Client: My target is the protein FliT from Eubacteriales, possibly just one domain of it: MNWVSLVDALNLTDQQIETIQQLQKNCFEQTGDLRDKLRDLMFDLRQYRLQKDPDQAQIDVKIKQINDLKSQLYEIKMQTREQMQSQLTTEQLAEMAKMRGFGKYGACGFSGFNGAN

The starting binder is an antibody Fv: VH: EVQLQESGPSLVKPSQTLSLTCSVTGDSVSSNSWSWIRKFPGNKLEYMGYIRYSGKTDYHPSLKSRISITRDTSKNQYYLQLNSVTTEDTATYYCASFNLQVWGAGTTVTVSS VL: DIVLTQSPATLSVTPGDSVSLSCRASQSVLKLLHWYQQKSHESPRLLIKYASKSASGIPSRFSGSGSGTDFTLSINSVETEDFGMYFCQQNFQQPKTFGGGTKLEIK

Folding the sequences together gives this model.
């Protein structure tokens, strides 16, 4: 009753499982360096702001770089989600829309959700 | 604006090691991930491998035994080394960003005795 | 490895013609297929990403379609600057692979 796998909840076929796994792997491989760079830039921005007279031009450059990375990350994650959903039937999509829990997030996908009781 | 430029020998003898340099401007070599790609006569492209932001590398399986990709932050360059070349390694070699959106102009290498 | 087969190898057209270039994958790559242009003496340029989305700064005459194994790059009203090589590329599964290319040349 607590954890319900996406496989069981949607009755995914073997082909759907393999395709979704590959999509999540692809997303993980494509986003790893962008996430590392974003983390470093956000730390740099925090350091630039921790000054008595911060250089606003440097801060603005860092903000632009951060926003560019976020946009790239969003595109990869959104495309991964779109392709995963394209593998699902209309019935599977409707069933997935009813599900709440840990499975709804903006990362490279999920594998299930927690059901209430 | 990121720019990439390949350099190295245009002629290499069989059994020797091919060594190429990619010079990076407009970005730090240590702040991105970088690739090597080659185009054979007849226009077939092969993705050779890359060096990640972390410094980890991954190589095309057919090249894994003889390829090395490295970087030097102080020179802002990264490198391709391909050991034991044959005439089948004759190609135009490109450096490119990991996402393949920024490419160098390419450098042609002929492997001939 | 996923093999990408492009056809035709050469396409001769007059400026103003509309053309379609084909790319076929040996197994499904979903929509994780991208199109590149390489003009003579230039670096490759990304045209279309994810089968159908235009890259930044690409003229609207370029469009892409397809999913799974069969993909098409369309050029409506070819301009003189469009002549060159066109490659498809997949990144659904490692290793990344490219098609053999289509040369678009003036008739």
């Amino acid at each position: 009753m607590n954890w319900v796998s996406l496989v069981d909840a949607l009755n995914l076929t073997d082909q759907q499982i393999e395709t979704i796994q590959q999509l999540q792997k692809n997303c993980f491989e494509q986003t790893g360096d962008l996430r590392d760079k974003l983390r470093d830039l956000m730390f740099d921005l925090r350091q630039y702001r921790l000054q008595k007279d911060p250089d606003q031009a440097q801060i603005d450059v860092k903000i632009k770089q951060i926003n560019d990375l976020k946009s790239q990350l969003y595109e990869i994650k959104m495309q991964t989600r779109e392709q995963m959903q394209s593998q699902l039937t209309t019935e599977q999509l409707a069933e997935m829309a009813k599900m709440r829990g840990f499975g709804k997030y903006g990362a490279c996908g999920f594998s299930g959700f927690n059901g209430a009781n | 604006e990121v720019q990439l430029q390949e350099s190295g020998p245009s002629l290499v003898k069989p059994s020797q090691t091919l060594s190429l340099t990619c010079s990076v401007t407009g970005d730090s070599v240590s702040s991105n991930s970088w690739s090597w790609i080659r185009k054979f006569p007849g226009n077939k492209l092969e993705y050779m491998g890359y060096i990640r932001y972390s410094g980890k590398t991954d190589y095309h399986p057919s090249l894994k035994s003889r390829i090395s990709i490295t970087r030097d932050t102080s020179k802002n360059q990264y490198y391709l080394q391909l050991n034991s070349v044959t005439t089948e390694d004759t190609a135009t070699y490109y450096c490119a960003s990991f996402n393949l959106q920024v490419w160098g102009a390419g450098t042609t290498v002929t492997v001939s005795s | 490895d996923i093999v990408l087969t492009q056809s035709p190898a050469t396409l001769s057209v007059t400026p103003g013609d509309s053309v379609s270039l084909s790319c076929r994958a040996s197994q499904s790559v979903l929509k994780l297929l991208h199109w590149y242009q390489q003009k003579s003496h230039e670096s490759p340029r990304l045209l279309i990403k994810y089968a159908s989305k235009s890259a930044s700064g690409i003229p609207s005459r370029f469009s892409g379609s397809g999913s799974g194994t069969d993909f098409t790059l369309s050029i409506n009203s070819v301009e003189t600057e469009d002549f060159g090589m066109y490659f498809c590329q997949q990144n659904f599964q490692q290793p990344k692979t490219f098609g053999g290319g289509t040369k678009l040349e003036i008739k």

How does it sit?

Consultant: Every structure and binding effect here is predicted, not measured. Numbering runs sequentially along each chain.

The Fv lies across target helices. Heavy Ser33 hydrogen-bonds to target Asp33, and heavy Arg52 forms a salt bridge with it. Heavy Tyr53 rests on target Asp33, Asp36 and Lys37 and hydrogen-bonds to Asp40. Light Leu30 and Phe92 cover target Thr19, Gln22, Leu23 and Gln83 between them, while light Tyr50 lies against target Glu75 and Gln79. This is our first reference, the best design so far, on which each round builds.

Client: Say we engineer in heavy R52K/S54R/N99Y. Gain, loss, or no real change in binding?

Consultant: A predicted gain, making this the reference. Heavy Ser54 only grazed the target, whereas arginine reaches the acidic Asp36 and Asp40 and forms salt bridges with both, despite the target's positive Arg39 nearby. Heavy Tyr99 replaces a nearly idle asparagine, lying against target Gln30, Leu34 and Ile76 and hydrogen-bonding to the Gln30 backbone. These additions probably outweigh heavy Lys52 giving up arginine's bonds to target Glu29 and Asp33.

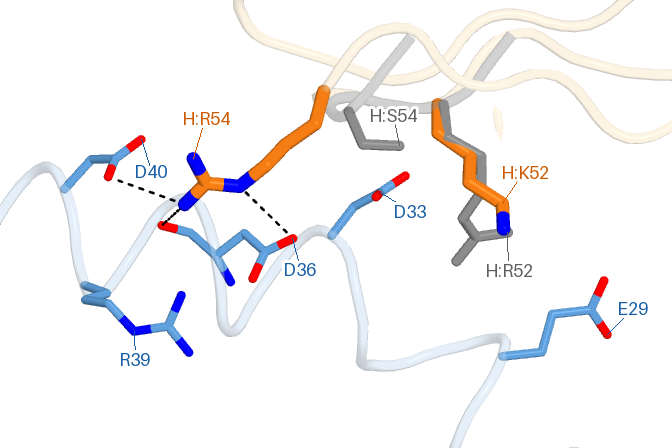
Heavy S54R and R52K near target Glu29, Asp33, Asp36, Arg39 and Asp40, with old side chains gray, new ones orange and target residues blue. The close-ups each come from a single predicted structure, whose polar contacts are dashed; the text goes by what most predictions agree on, which may be fewer bonds.

Client: After heavy Y99T with light L30Q, how well does it bind?

Consultant: Probably less well, so the reference stays. Heavy Thr99 merely brushes the target, losing the ring's packing and hydrogen bond. Light Gln30 gains a hydrogen bond to target Gln87 but leaves Leu23 and Gln83. Both replacements give up nonpolar contact, and either could be responsible.

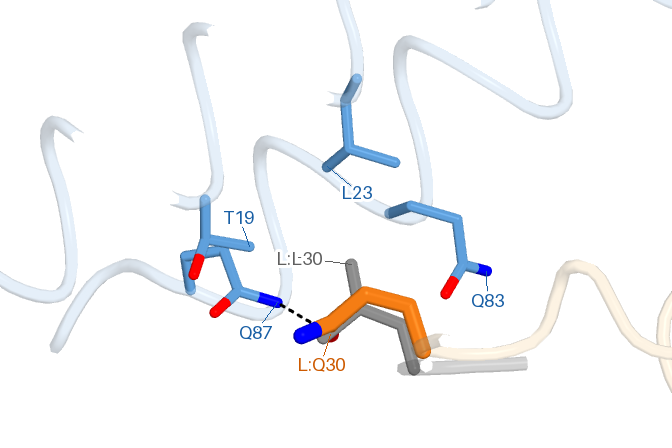
Light L30Q beside target Thr19, Leu23, Gln83 and Gln87.

Client: Does the heavy Y53L, light Y50H variant hold on as well as the reference?

Consultant: No, its predicted hold is far weaker. Heavy Leu53 stays on target Asp33 and Asp36 but loses Lys37 and, having no hydroxyl, the hydrogen bond to Asp40. Heavy Arg54 also loses its Asp40 bridge, and heavy Tyr99 slips off target Leu34 and Ile76. Light His50 adds a hydrogen bond to target Gln79, evidently not enough to compensate.

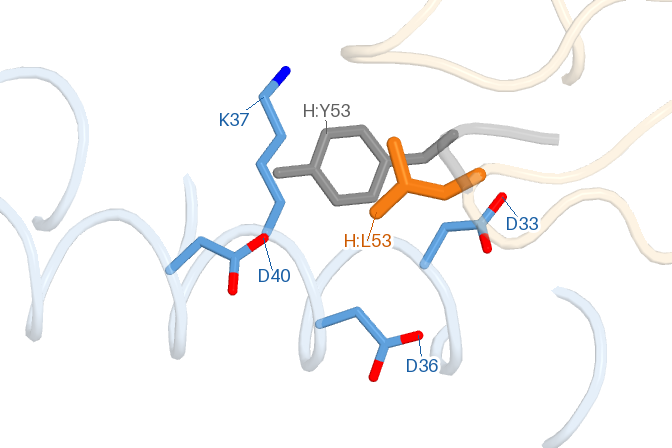
Heavy Y53L beside target Asp33, Asp36, Lys37 and Asp40.

Client: I need a binder at least as good as the reference. Does heavy N32H/K52T/Y53V clear that bar?

Consultant: No, it is predicted to fall far short. Heavy His32 gains a hydrogen bond to target Lys37, and heavy Thr52 rests on target Asp33. But the short heavy Val53 reaches only Asp33, abandoning Asp36, Lys37 and Asp40. Heavy Tyr99 also shifts, losing its hydrogen bond. A nonpolar side chain at heavy 53 may suit this charged patch poorly.

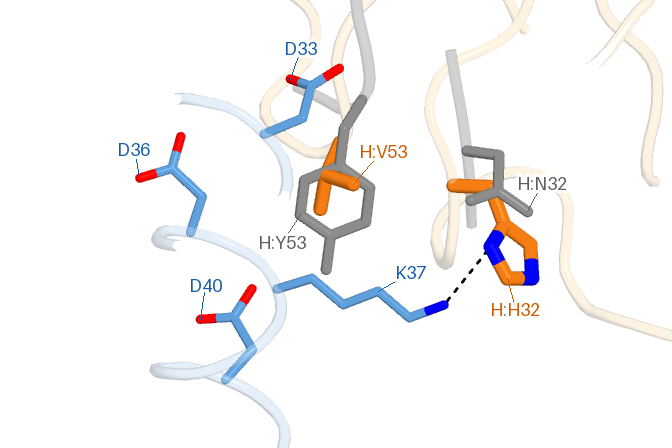
Heavy Y53V and N32H near target Asp33, Asp36, Lys37 and Asp40.

Client: Any binding benefit from heavy K52H/F98L with light L32P?

Consultant: None. It is a large predicted liability, and the complex has no reliable placement. In the reference, heavy Lys52 grazes target Asp33, heavy Phe98 lies on target Gln30, and light Leu32 on target Gln83. Proline restricts the backbone and might distort that light loop, but there are no trustworthy new contacts to check.

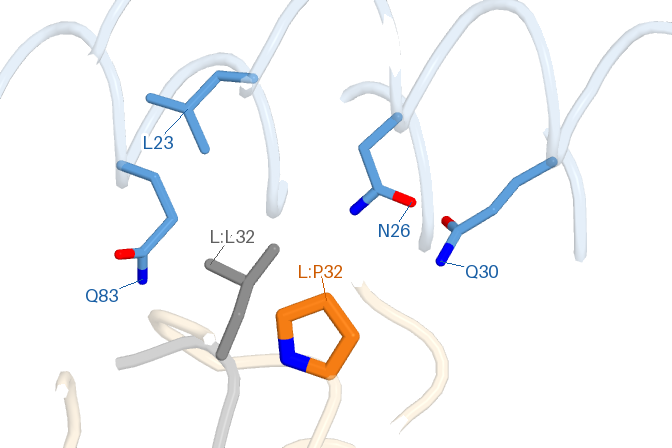
Light L32P with target Leu23, Asn26, Gln30 and Gln83.

Client: Suppose we put in heavy S33N and light Y50W. Gain, loss, or no real change?

Consultant: A large predicted loss, which the contacts don't explain. Heavy Asn33 keeps serine's hydrogen bond to target Asp33 and adds packing. Light Trp50 keeps tyrosine's contact with target Gln79 and adds Gln83. Both are bulkier, so crowding is possible, but touching more of the target does not guarantee a better design.

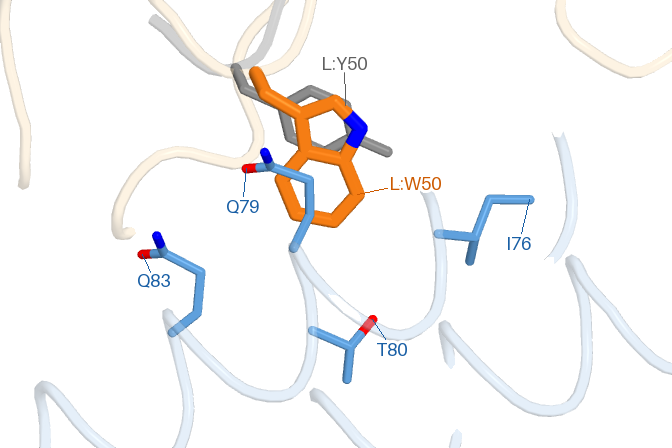
Light Y50W near target Ile76, Gln79, Thr80 and Gln83.

Client: How well does it bind after heavy S33N with light L32I/F92N?

Consultant: Probably far less well, and its position on the target is uncertain. In the reference, light Phe92 covers target Gln22 and Leu23, a surface asparagine would be less able to bury. Isoleucine branches closer to the backbone than light Leu32, and heavy 33 grows again. Any of these could contribute.

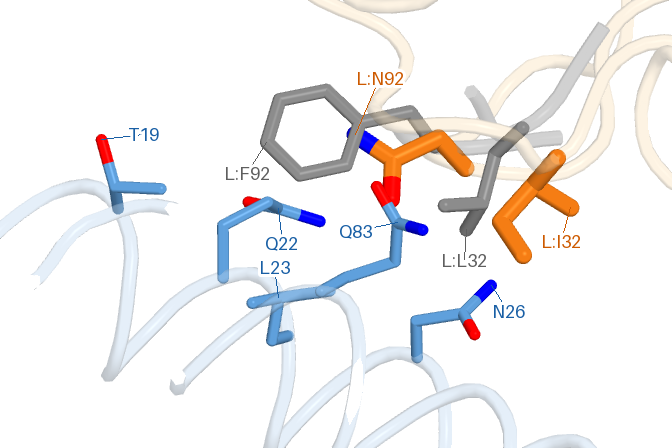
Light F92N and L32I, laid onto the earlier design's pose, near target Thr19, Gln22, Leu23, Asn26 and Gln83.

Client: With heavy S33I and light L32V, does it still hold on as well?

Consultant: No, the prediction is far worse, again without a dependable binding arrangement. Isoleucine's side chain cannot make heavy Ser33's hydrogen bond to target Asp33, and valine is shorter than the light Leu32 that touches target Gln83. Bulk at heavy 33 or early branching at light 32 may be the trouble.

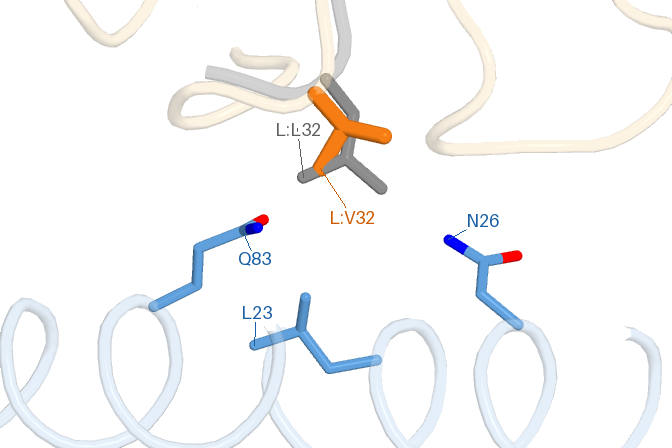
Light L32V with target Leu23, Asn26 and Gln83.

Client: Does heavy K52R with light L32N at least equal the reference?

Consultant: Yes, it is predicted to surpass it, and becomes the new reference. Heavy Arg52 regains the salt bridge to target Asp33 and the hydrogen bond to the Glu29 backbone, its broad charged tip serving both. Light Asn32 turns simple packing against target Gln83 into a hydrogen bond, a natural pairing of amides. The credit cannot be divided.

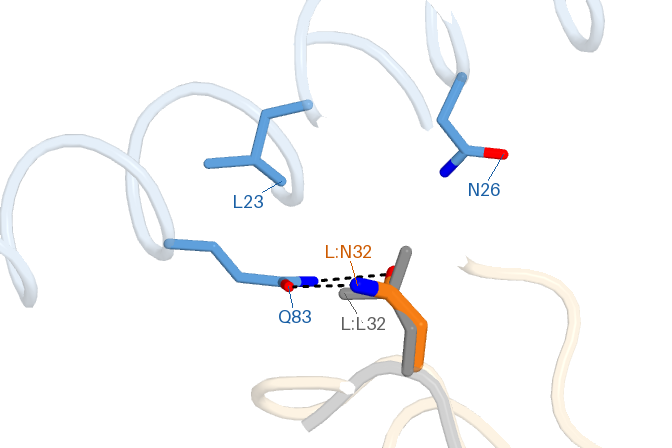
Light L32N beside target Leu23, Asn26 and Gln83.

Client: Is there any benefit from heavy R52K/Y99F?

Consultant: No predicted benefit and no harm, so the reference stays. Heavy Lys52 touches target Asp33 but loses arginine's bonds. Heavy Phe99 drops the hydrogen bond to the target Gln30 backbone, yet keeps the packing on Gln30 and Leu34 and adds Ile76. That suggests the ring matters more than its hydroxyl, and that Arg52's bonds are dispensable in this combination.

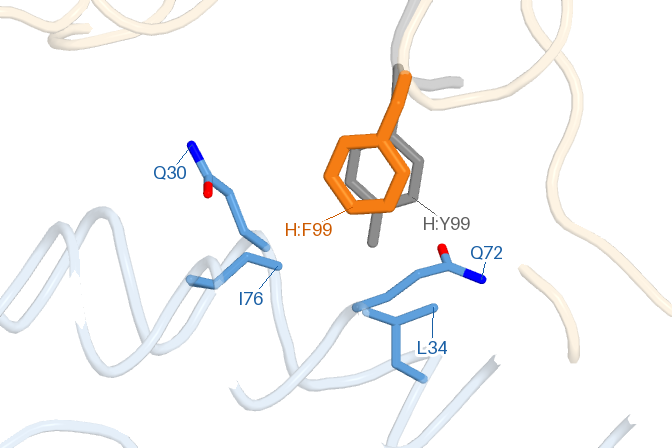
Heavy Y99F among target Gln30, Leu34, Gln72 and Ile76.

Client: Say we introduce heavy S33Q and light F92L. Which way does binding go?

Consultant: Toward a predicted loss. Heavy Gln33 presses against target Asp33 without serine's hydrogen bond. Light Leu92 touches target Gln22 and Asn26, but loses phenylalanine's contact with Leu23 and the backbone hydrogen bond to Gln22. Uncovering that leucine may be costly, though heavy 33 has also grown again.

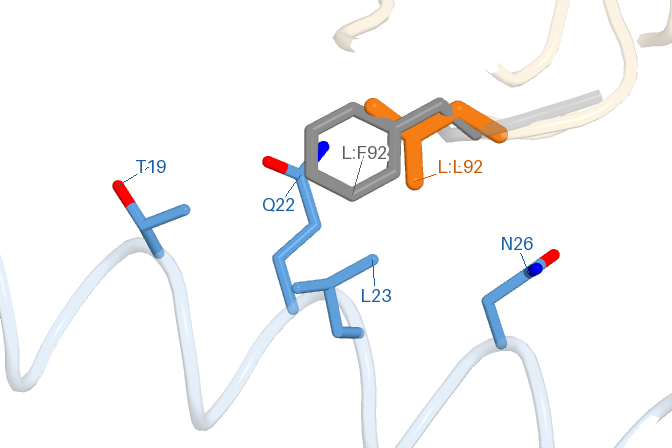
Light F92L near target Thr19, Gln22, Leu23 and Asn26.

Client: After heavy Y53K/F98Y, how well does it bind?

Consultant: Probably about as well as before, and the reference is unchanged. Heavy Lys53 lies on target Asp33 and Asp36 but gives up tyrosine's contacts with Lys37 and Asp40. Heavy Tyr98, like phenylalanine, only skims the target. Heavy Arg54 loses its Asp40 bridge while heavy Asp27 gains one to target Lys37. That trade, and lysine's positive charge beside the aspartates, may keep things level.

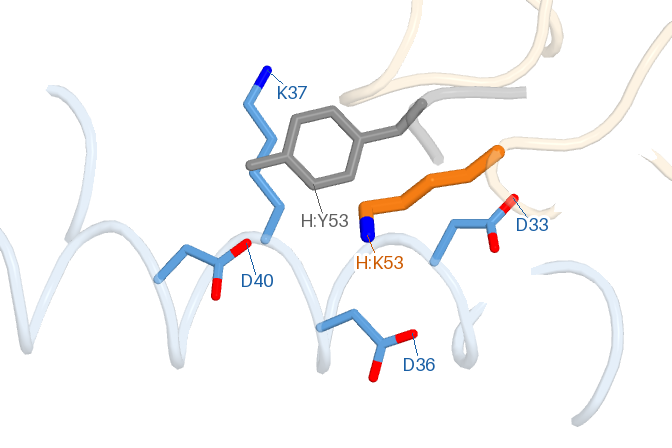
Heavy Y53K beside target Asp33, Asp36, Lys37 and Asp40.

Client: Does the heavy S31G/S33G variant keep its hold on the target?

Consultant: Yes, it is predicted to hold even better, and takes over as the reference. Heavy Gly31 preserves the hydrogen bond to target Lys37, which comes from the backbone and needs no side chain. Heavy Gly33 loses serine's hydrogen bond and hardly meets target Asp33. No new contact accounts for the gain; glycine may give the loop room or flexibility to settle.

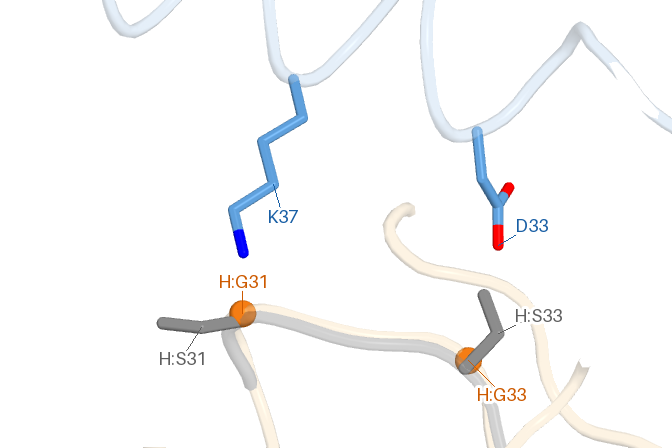
Heavy S31G and S33G near target Asp33 and Lys37.

Client: Does light Y50S/N91R meet the bar that reference sets?

Consultant: No, the prediction falls far below it. Light Ser50 has no lasting contact where tyrosine covered target Glu75 and Gln79. Light Arg91 only brushes target Asn26, losing the backbone hydrogen bond that asparagine made. Heavy Arg52 also loses its bonds to target Glu29 and Asp33, suggesting that the whole Fv shifts.

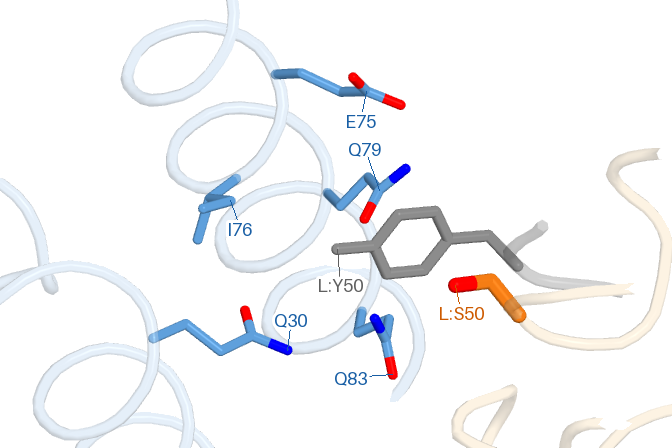
Light Y50S near target Gln30, Glu75, Ile76, Gln79 and Gln83.

Client: Any binding benefit from heavy Y53N/Y99F?

Consultant: Neither benefit nor harm is predicted, so we keep the reference. Heavy Asn53 loses tyrosine's reach to target Lys37 and Asp40 but hydrogen-bonds to Asp36. Heavy Phe99 again exchanges a hydrogen bond for packing on target Ile76. A polar side chain at heavy 53 and a ring at heavy 99 seem sufficient.

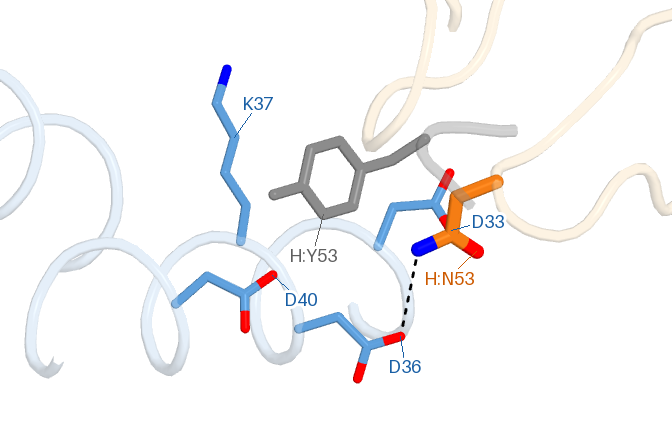
Heavy Y53N beside target Asp33, Asp36, Lys37 and Asp40.

Client: Say we combine heavy Y99N with light L30Y. Gain, loss, or no real change?

Consultant: A predicted loss. Heavy Asn99 leaves target Gln30 and Leu34 and just grazes Gln72. Light Tyr30 hydrogen-bonds to target Thr19 and Gln22 and trades Gln83 for Gln87, while light Phe92 loses its hydrogen bond to target Gln22. The missing heavy ring is the likelier cause, though both rounds removing it also changed light 30.

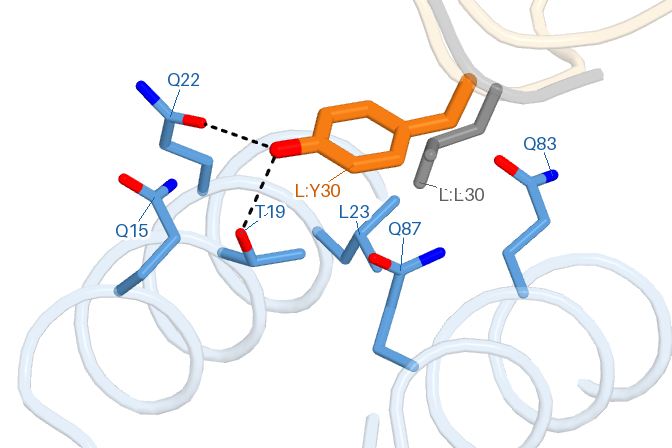
Light L30Y among target Gln15, Thr19, Gln22, Leu23, Gln83 and Gln87.

Client: Which design comes out best overall?

Consultant: The reference from the glycine round, carrying heavy S31G/S33G/S54R/N99Y and light L32N. It is predicted to be far better than the start, with a confidently modelled interface. Its sequence is: VH: EVQLQESGPSLVKPSQTLSLTCSVTGDSVSGNGWSWIRKFPGNKLEYMGYIRYRGKTDYHPSLKSRISITRDTSKNQYYLQLNSVTTEDTATYYCASFYLQVWGAGTTVTVSS VL: DIVLTQSPATLSVTPGDSVSLSCRASQSVLKNLHWYQQKSHESPRLLIKYASKSASGIPSRFSGSGSGTDFTLSINSVETEDFGMYFCQQNFQQPKTFGGGTKLEIK

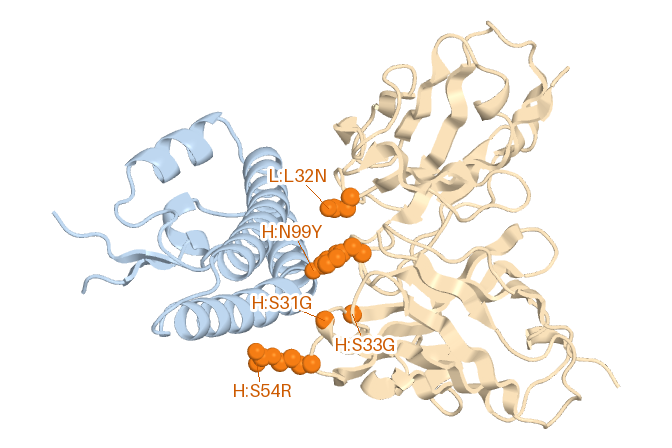
The whole final complex, target pale blue and binder pale orange, with side chains that differ from the start as orange spheres.

Client: So what does this target want from a binder?

Consultant: Every round combined replacements, so these preferences are inferences. Facing target Asp33, Asp36 and Asp40, the predictions favor arginine at heavy 54, arginine or lysine at heavy 52, and tyrosine at heavy 53, where lysine and asparagine are tolerated. They favor glycine at heavy 31 and 33, and an aromatic ring at heavy 99 against target Gln30 and Leu34.

On the light chain, they favor Asn32 bonding to target Gln83, Tyr50 over target Glu75 and Gln79, and Leu30 and Phe92 covering target Leu23. The best design also keeps light Asn91 at target Asn26, and light Lys49 and Lys53 paired with target Glu75.

They argue against anything larger than serine at heavy 33, leucine or valine at heavy 53, small polar residues at heavy 99, proline, isoleucine or valine at light 32, and histidine, tryptophan or serine at light 50.